# Shaping a nanobody against a Streptomyces polyketide cyclase / dehydrase

The target is a Streptomyces protein of the polyketide cyclase / dehydrase and lipid transport family, possibly a single domain of it.

Target sequence: MSADDEPLYAAEFAPVEGGRVTIRTRDYGTVVLDEPDWCNGRHMQGGFREDIQHQSADVDMTFNVGQATGPATLLSSYLQLRPFSPTRPDLLMSVEFSDQDVALDPAGLDALAAALVEHACVVRHAARRLAVLRETGR

Starting nanobody: QVQLVESGGGLVQPGGSLRLSCVDSRSFISLHLMNWYRQAPGKERELVAALYISGKTAYADSVKGRFTISRDNAKNTVYLQMRDLKPEDTAVYYCNLGRYGRDGDNPWGQGTQVTVSS

This is the structural model for those sequences.
Amino acid sequence: MSADDEPLYAAEFAPVEGGRVTIRTRDYGTVVLDEPDWCNGRHMQGGFREDIQHQSADVDMTFNVGQATGPATLLSSYLQLRPFSPTRPDLLMSVEFSDQDVALDPAGLDALAAALVEHACVVRHAARRLAVLRETGR
Amino acid sequence: QVQLVESGGGLVQPGGSLRLSCVDSRSFISLHLMNWYRQAPGKERELVAALYISGKTAYADSVKGRFTISRDNAKNTVYLQMRDLKPEDTAVYYCNLGRYGRDGDNPWGQGTQVTVSS
């Protein structure tokens, strides 16, 4: 049966039972996988085998100073594993910010953390400078 | 939350064509599952086309061979090209993220009306 013969299903999640998930695919029949403890359990059925993935819950960095638009999400991250991906089957952290989406290994996450720490210092210095400028009118 | 805006609907005769657009005006469309849905009056919203992370596509039987989903990452836009339109294609069309982590609570947009009548 070709992938085009598989009907397009409503977005029902595949059941997770006994630490395993059973996913119906368009191109490979039914696939049974281990469900990692960190996975959120949301497995779409009726997709392609290479698109099967495990995702963790999102971890959001949010910022709220009472702006009219409400809290802003500055950065969102989650674990992602696509075990049948032909090019990237590794467990990685997907990080979404601004207009980008990057997948990071542990070294990449360390680099992101370093950049965030460095910029926190920049913002703190900017706050001090701004307070001086406002006080002096300069 | 992704904010998506649909456009490109209209009134068309049977056999006609339309191309719908879905633009993310506040965020970049990442390589996630993107779906087109439709809802006719008094009916449940139904999934009609899916664009998967791999770039592969899938369609409901009722539109297979007539509709094509695609994306232009440079324009942050997903398209639904509709050809050989039939009266039963009359509906409000919506785009939204597919059913992984991020799409569970993503709000629906206004949609775009497609009306096919002779």

The site combines loops, strands and short helical stretches, with acidic target residues (E50, D51, D58, E96) alongside greasy ones (F13, M44, F48). Numbering runs sequentially along each chain, rather than by an antibody scheme. Every structure and outcome here is a computer prediction, not a measurement. Each step is compared with the parent sequence, the best design so far.

## CDR2 and the tip of CDR3

Problem: Does I53V in CDR2 make the binder stick better?

Solution: No, predicted binding stays roughly where it was. Valine, like isoleucine, touches target R82 and hydrogen-bonds through its backbone to target D51, so the extra methyl group seems dispensable. The parent keeps I53.

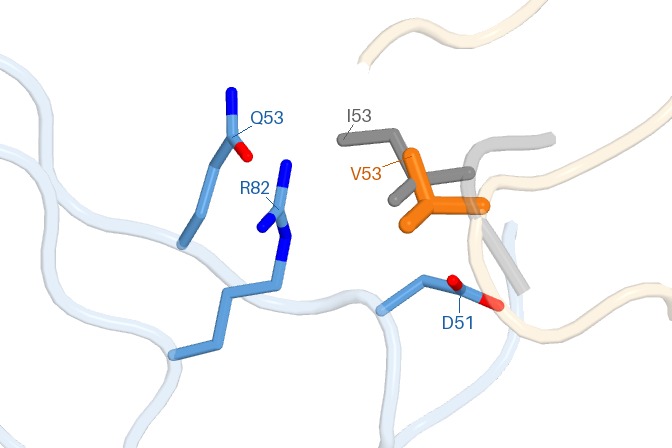
I53V near target D51, Q53 and R82, with the old side chain gray, the new one orange and target residues blue. Here and below, any dashes link polar atoms that lie close in one sampled model; the text goes by what most predictions agree on, which may be fewer bonds.

Problem: Does K56R/A58E in CDR2 tend to improve or spoil binding?

Solution: It tends to spoil predicted binding and is dropped. In the parent, K56 lies against target F48 and pairs with E50, while A58 touches target R26. The variant cannot be placed reliably, so its contacts offer no explanation.

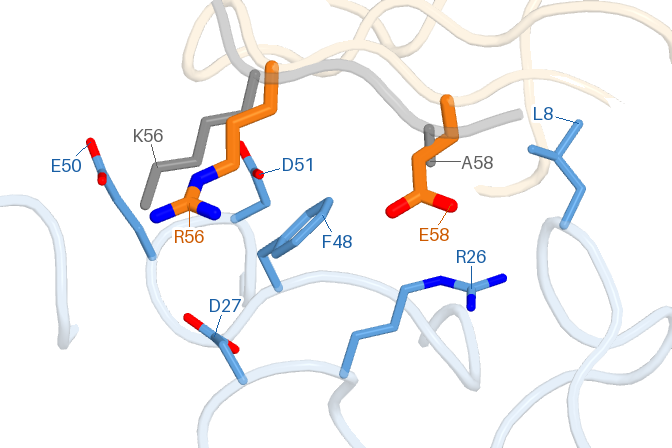
K56R/A58E with target R26, D27, F48 and E50.

Problem: Would you expect Y100L in CDR3 to help engage the target?

Solution: No, modelled engagement seems unaffected, and Y100 stays. Leucine still meets target R42 and M44 but misses Q53. Binder R99 gains salt bridges to target D58 and E96, perhaps offsetting its lost contact with F13 and that of binder L33 with target M44.

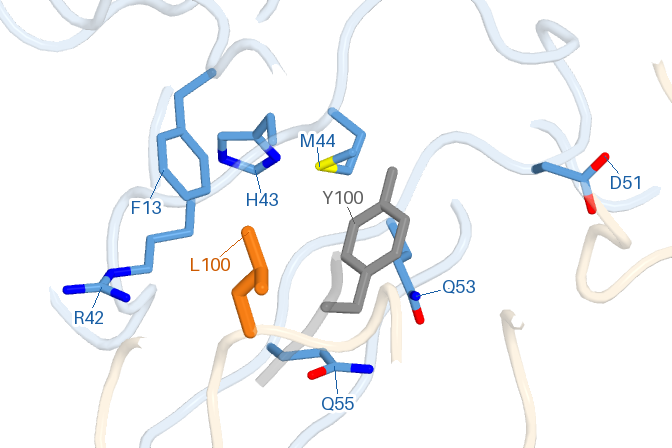
Y100L with target F13, R42, M44 and Q53.

## CDR1 and its neighbour in CDR2

Problem: Does F28L in CDR1 strengthen binding?

Solution: No, computed binding is about the same, and the swap is not kept. Phenylalanine rests on target D99, whereas leucine finds no lasting partner. The ring apparently contributes little.

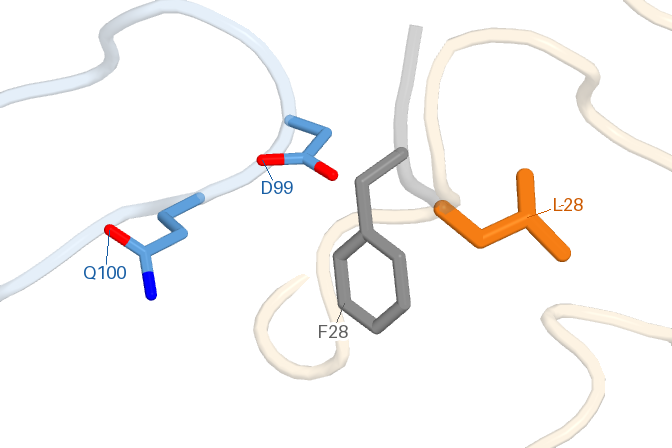
F28L beside target D99 and Q100.

Problem: Does F28P tend to improve or spoil binding?

Solution: It is predicted to improve it, and P28 joins the parent sequence. Proline nestles against target E96, Q100 and D101 as well as D99. Binder S27 and L31 also reach target E96, although L33 leaves M44. The compact, rigid ring may shape CDR1 to fit this surface.

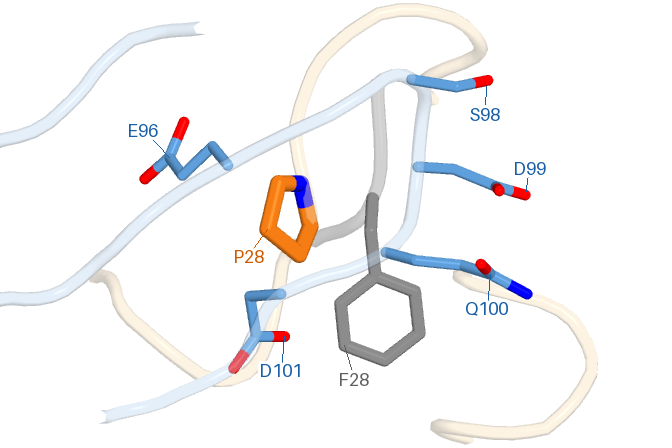
F28P with target E96, D99, Q100 and D101, the old binder laid onto the new pose.

Problem: Should L31N/I53V, in CDR1 and CDR2, help engagement?

Solution: Yes, the prediction is that it helps, and both swaps carry forward. Leucine lay against acidic target E96 and D101. Asparagine, whose amide both donates and accepts hydrogen bonds, instead bonds to target Y78, Q80, R82 and S94. V53 keeps isoleucine's contacts and was neutral alone, so N31 is the likelier cause.

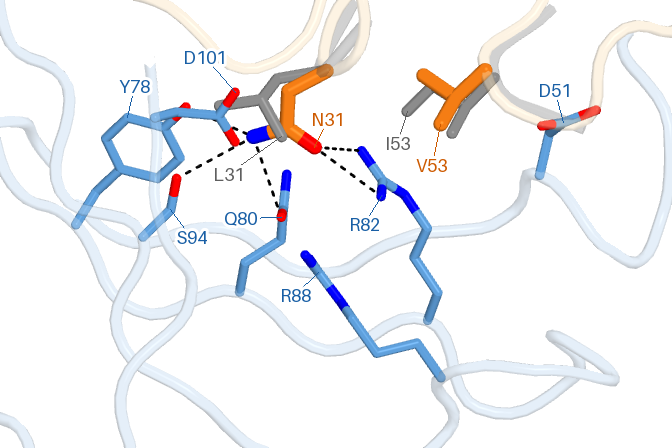
L31N/I53V with target D51, Y78, Q80, R82 and S94.

## The tyrosines and CDR3

Problem: Does Y52S/Y100R, in CDR2 and CDR3, make the binder stick better?

Solution: No, predicted binding is far worse, and the pair is dropped. Serine touches target F48 and hydrogen-bonds to D51, but loses Y52's contact with M44 and G47. Arginine trades Y100's contacts with target A10, F13, H43 and M44 for a salt bridge to D58. Lost aromatic packing is a plausible cause, though this step cannot divide the blame.

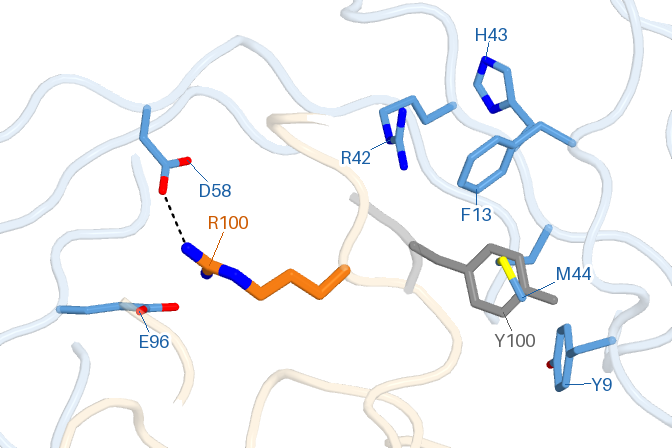
Y100R with target F13, H43, M44 and D58.

Problem: Does D103F in CDR3 improve or spoil binding?

Solution: It seems to do neither in the model, so D103 stays. The aspartate's salt bridge to target R42 disappears, and phenylalanine makes no persistent contact. That charge pair appears to be optional.

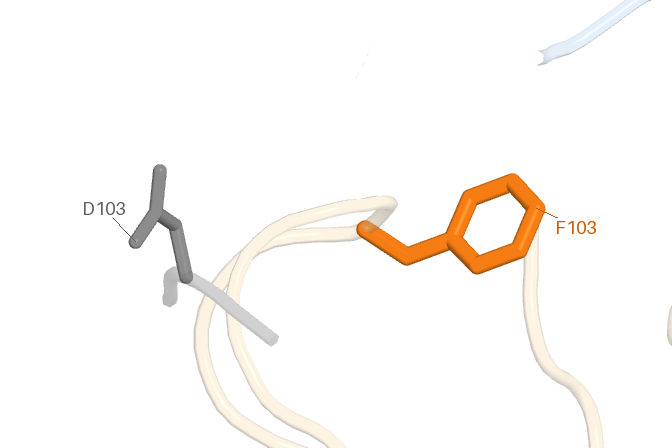
D103F, with the old binder laid onto the new pose and no target residue close enough to draw.

Problem: Would you expect G98V in CDR3 to help engagement?

Solution: Yes, it is expected to help, and V98 enters the parent sequence. Glycine had no regular partner, whereas valine meets target M44, a natural match for a greasy side chain. Binder Y52 leaves M44 and bonds to the backbone of target G46, while binder R99 and Y100 gain links to target D58 and N40. Despite losses at binder V53 and R102, the added packing and a stiffer loop probably pay off.

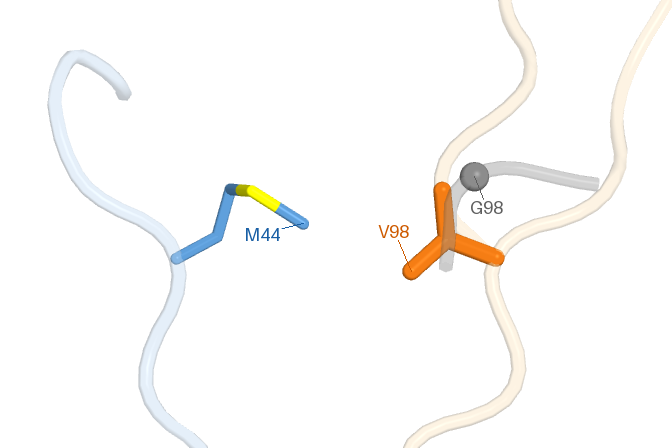
G98V beside target M44.

## Across the three loops

Problem: Does S27Q/S54T, in CDR1 and CDR2, tighten binding?

Solution: No, modelled binding gets worse, and neither swap is kept. Glutamine, like serine, only grazes the target around S98 and D99. Threonine keeps S54's bonds to target D51 and adds one to E50. These contacts do not explain the decline.

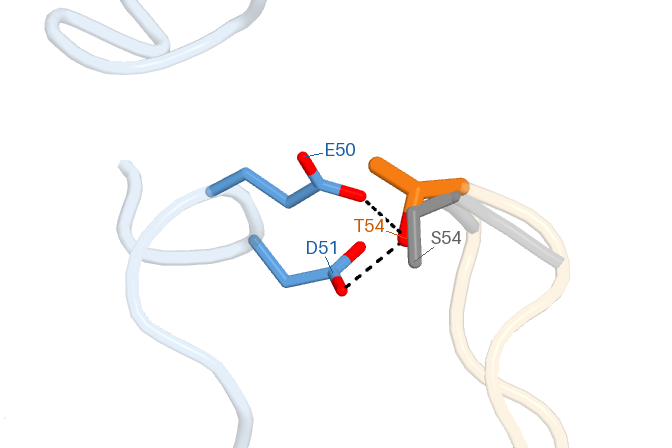
S54T beside target E50 and D51.

Problem: Does P28I/V53R, in CDR1 and CDR2, tend to improve or spoil binding?

Solution: It spoils predicted binding badly, and the parent stands. Isoleucine merely brushes the target patch from E96 to D101 where proline sat snugly. Arginine, unlike valine, brings a positive charge up to target R82, and binder N31 loses its bonds to target Y78 and Q80. A looser CDR1, charge repulsion or both could be responsible.

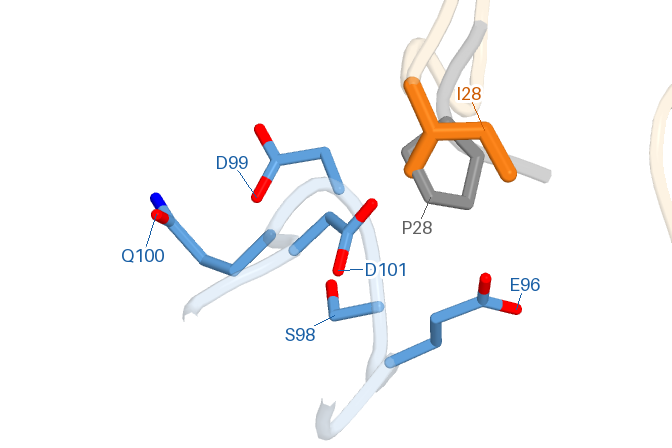
P28I with target E96, D99, Q100 and D101.

Problem: Should Y52S alone help engagement?

Solution: No, it is predicted to hinder engagement, so Y52 stays. Tyrosine covers target G47, F48 and D51 and bonds to the backbone of G46, while serine offers only a hydrogen bond to D51. Binder V98 also leaves target M44. New contacts with target L8 and Y9 apparently cannot replace the ring.

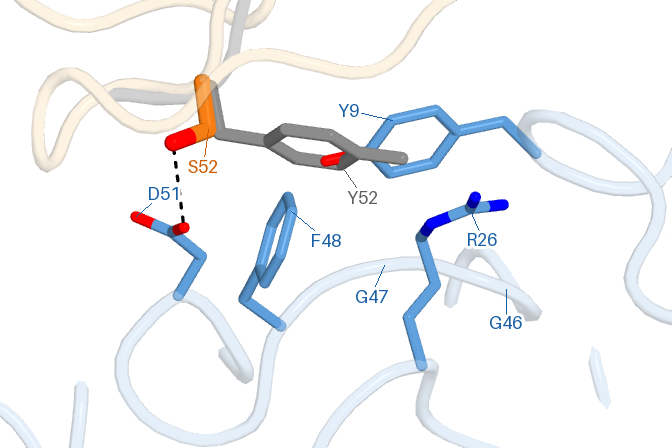
Y52S with target G46, G47, F48 and D51.

Problem: Does Y52K/Y100Q make the binder stick better?

Solution: No, computed binding is far worse, and the pair is discarded. The swaps remove Y52 from target G47 and F48, and Y100 from target F13, R42 and M44. Flexible polar chains may be poor substitutes for these rings, but no dependable pose emerges to show why.

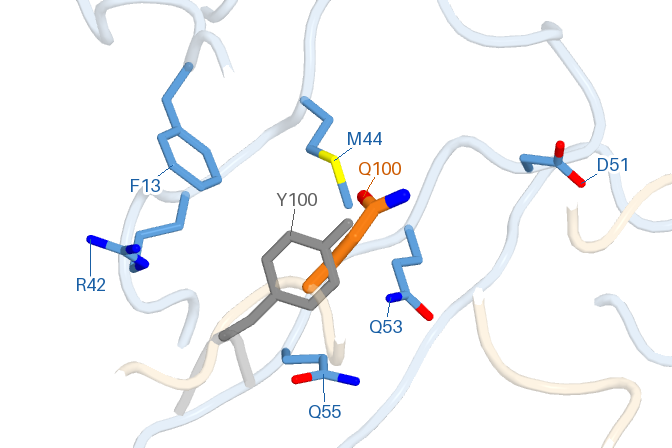
Y100Q with target F13, R42, M44, Q53 and Q55.

## CDR2 and CDR3 around target E50 and M44

Problem: Does S54M/Y100T improve or spoil binding?

Solution: It seems to do neither in the prediction, and the parent is unchanged. Methionine loses serine's side-chain bond to target D51 but keeps the backbone one and leans on E50 and D51. Threonine gives up target F13 and Q53, yet retains N40, R42 and M44 and hydrogen-bonds to Q55. As with Y100L, the ring at binder position 100 looks replaceable.

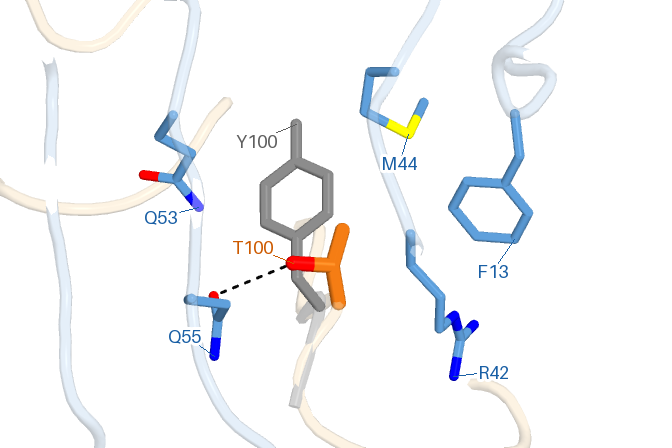
Y100T with target F13, R42, M44, Q53 and Q55.

Problem: Would you expect V98I to help engagement?

Solution: No, predicted engagement seems unaffected, and V98 stays. Isoleucine meets target M44 just as valine does, while binder R102 loses a backbone bond to target R42. Valine is apparently large enough.

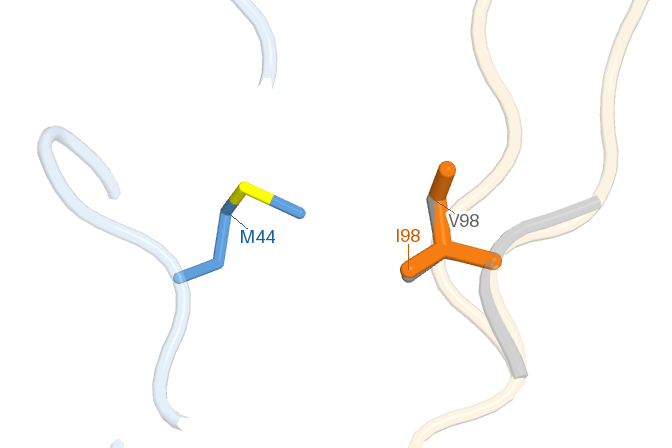
V98I beside target M44.

Problem: Does K56R alone strengthen binding?

Solution: No, modelled binding holds about level, and K56 stays. Arginine preserves the contact with target F48 and the salt bridge to E50, and also pairs with D27 to no clear benefit. This points toward A58E as the trouble in K56R/A58E, although the parent has since changed.

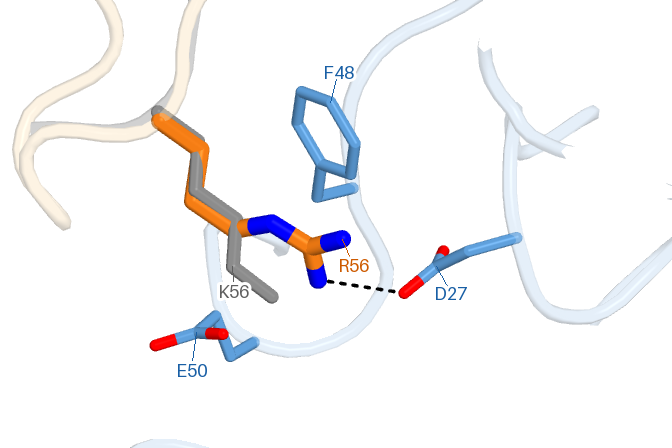
K56R with target D27, F48 and E50.

## What this target wants from a binder

The best design carries F28P/L31N/I53V/G98V. It is predicted to bind far better than the start, with a confidently modelled interface.

Final nanobody: QVQLVESGGGLVQPGGSLRLSCVDSRSPISNHLMNWYRQAPGKERELVAALYVSGKTAYADSVKGRFTISRDNAKNTVYLQMRDLKPEDTAVYYCNLVRYGRDGDNPWGQGTQVTVSS

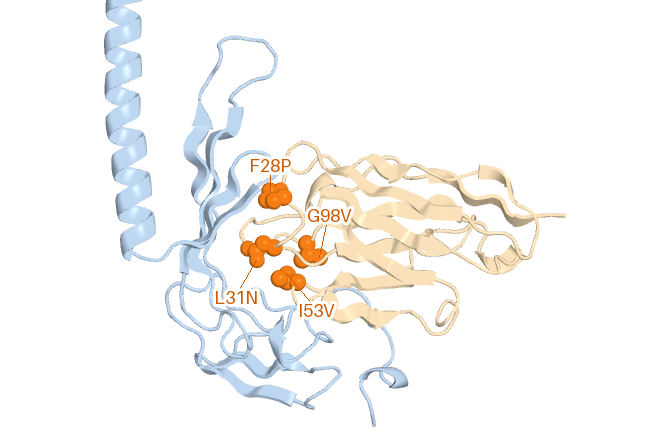
The whole final complex, target pale blue and binder pale orange, with side chains that differ from the start as orange spheres.

In CDR1, the predictions favor proline at 28 against the target's E96 to D101 stretch, and asparagine at 31 for the polar pocket of target Y78, Q80, R82 and S94. In CDR2, they favor tyrosine at 52 over target G47 and F48, valine or isoleucine at 53, and lysine or arginine at 56 beside target E50. In CDR3, they favor valine or isoleucine at 98 against target M44, with binder R99 and R102 facing the acids around target D58. Binder position 100 tolerates tyrosine, leucine or threonine, each touching target R42 and M44.

The predictions argue against shrinking binder Y52 to serine, and especially against replacing Y52 and Y100 together with polar or charged residues. Arginine at binder position 53, glutamate at 58 and the S27Q/S54T pair are also suspect, though none of these swaps is tested alone. Extra salt bridges and hydrogen bonds do not reliably raise predicted binding, so the predictions favor side chains that fit the local shape and chemistry.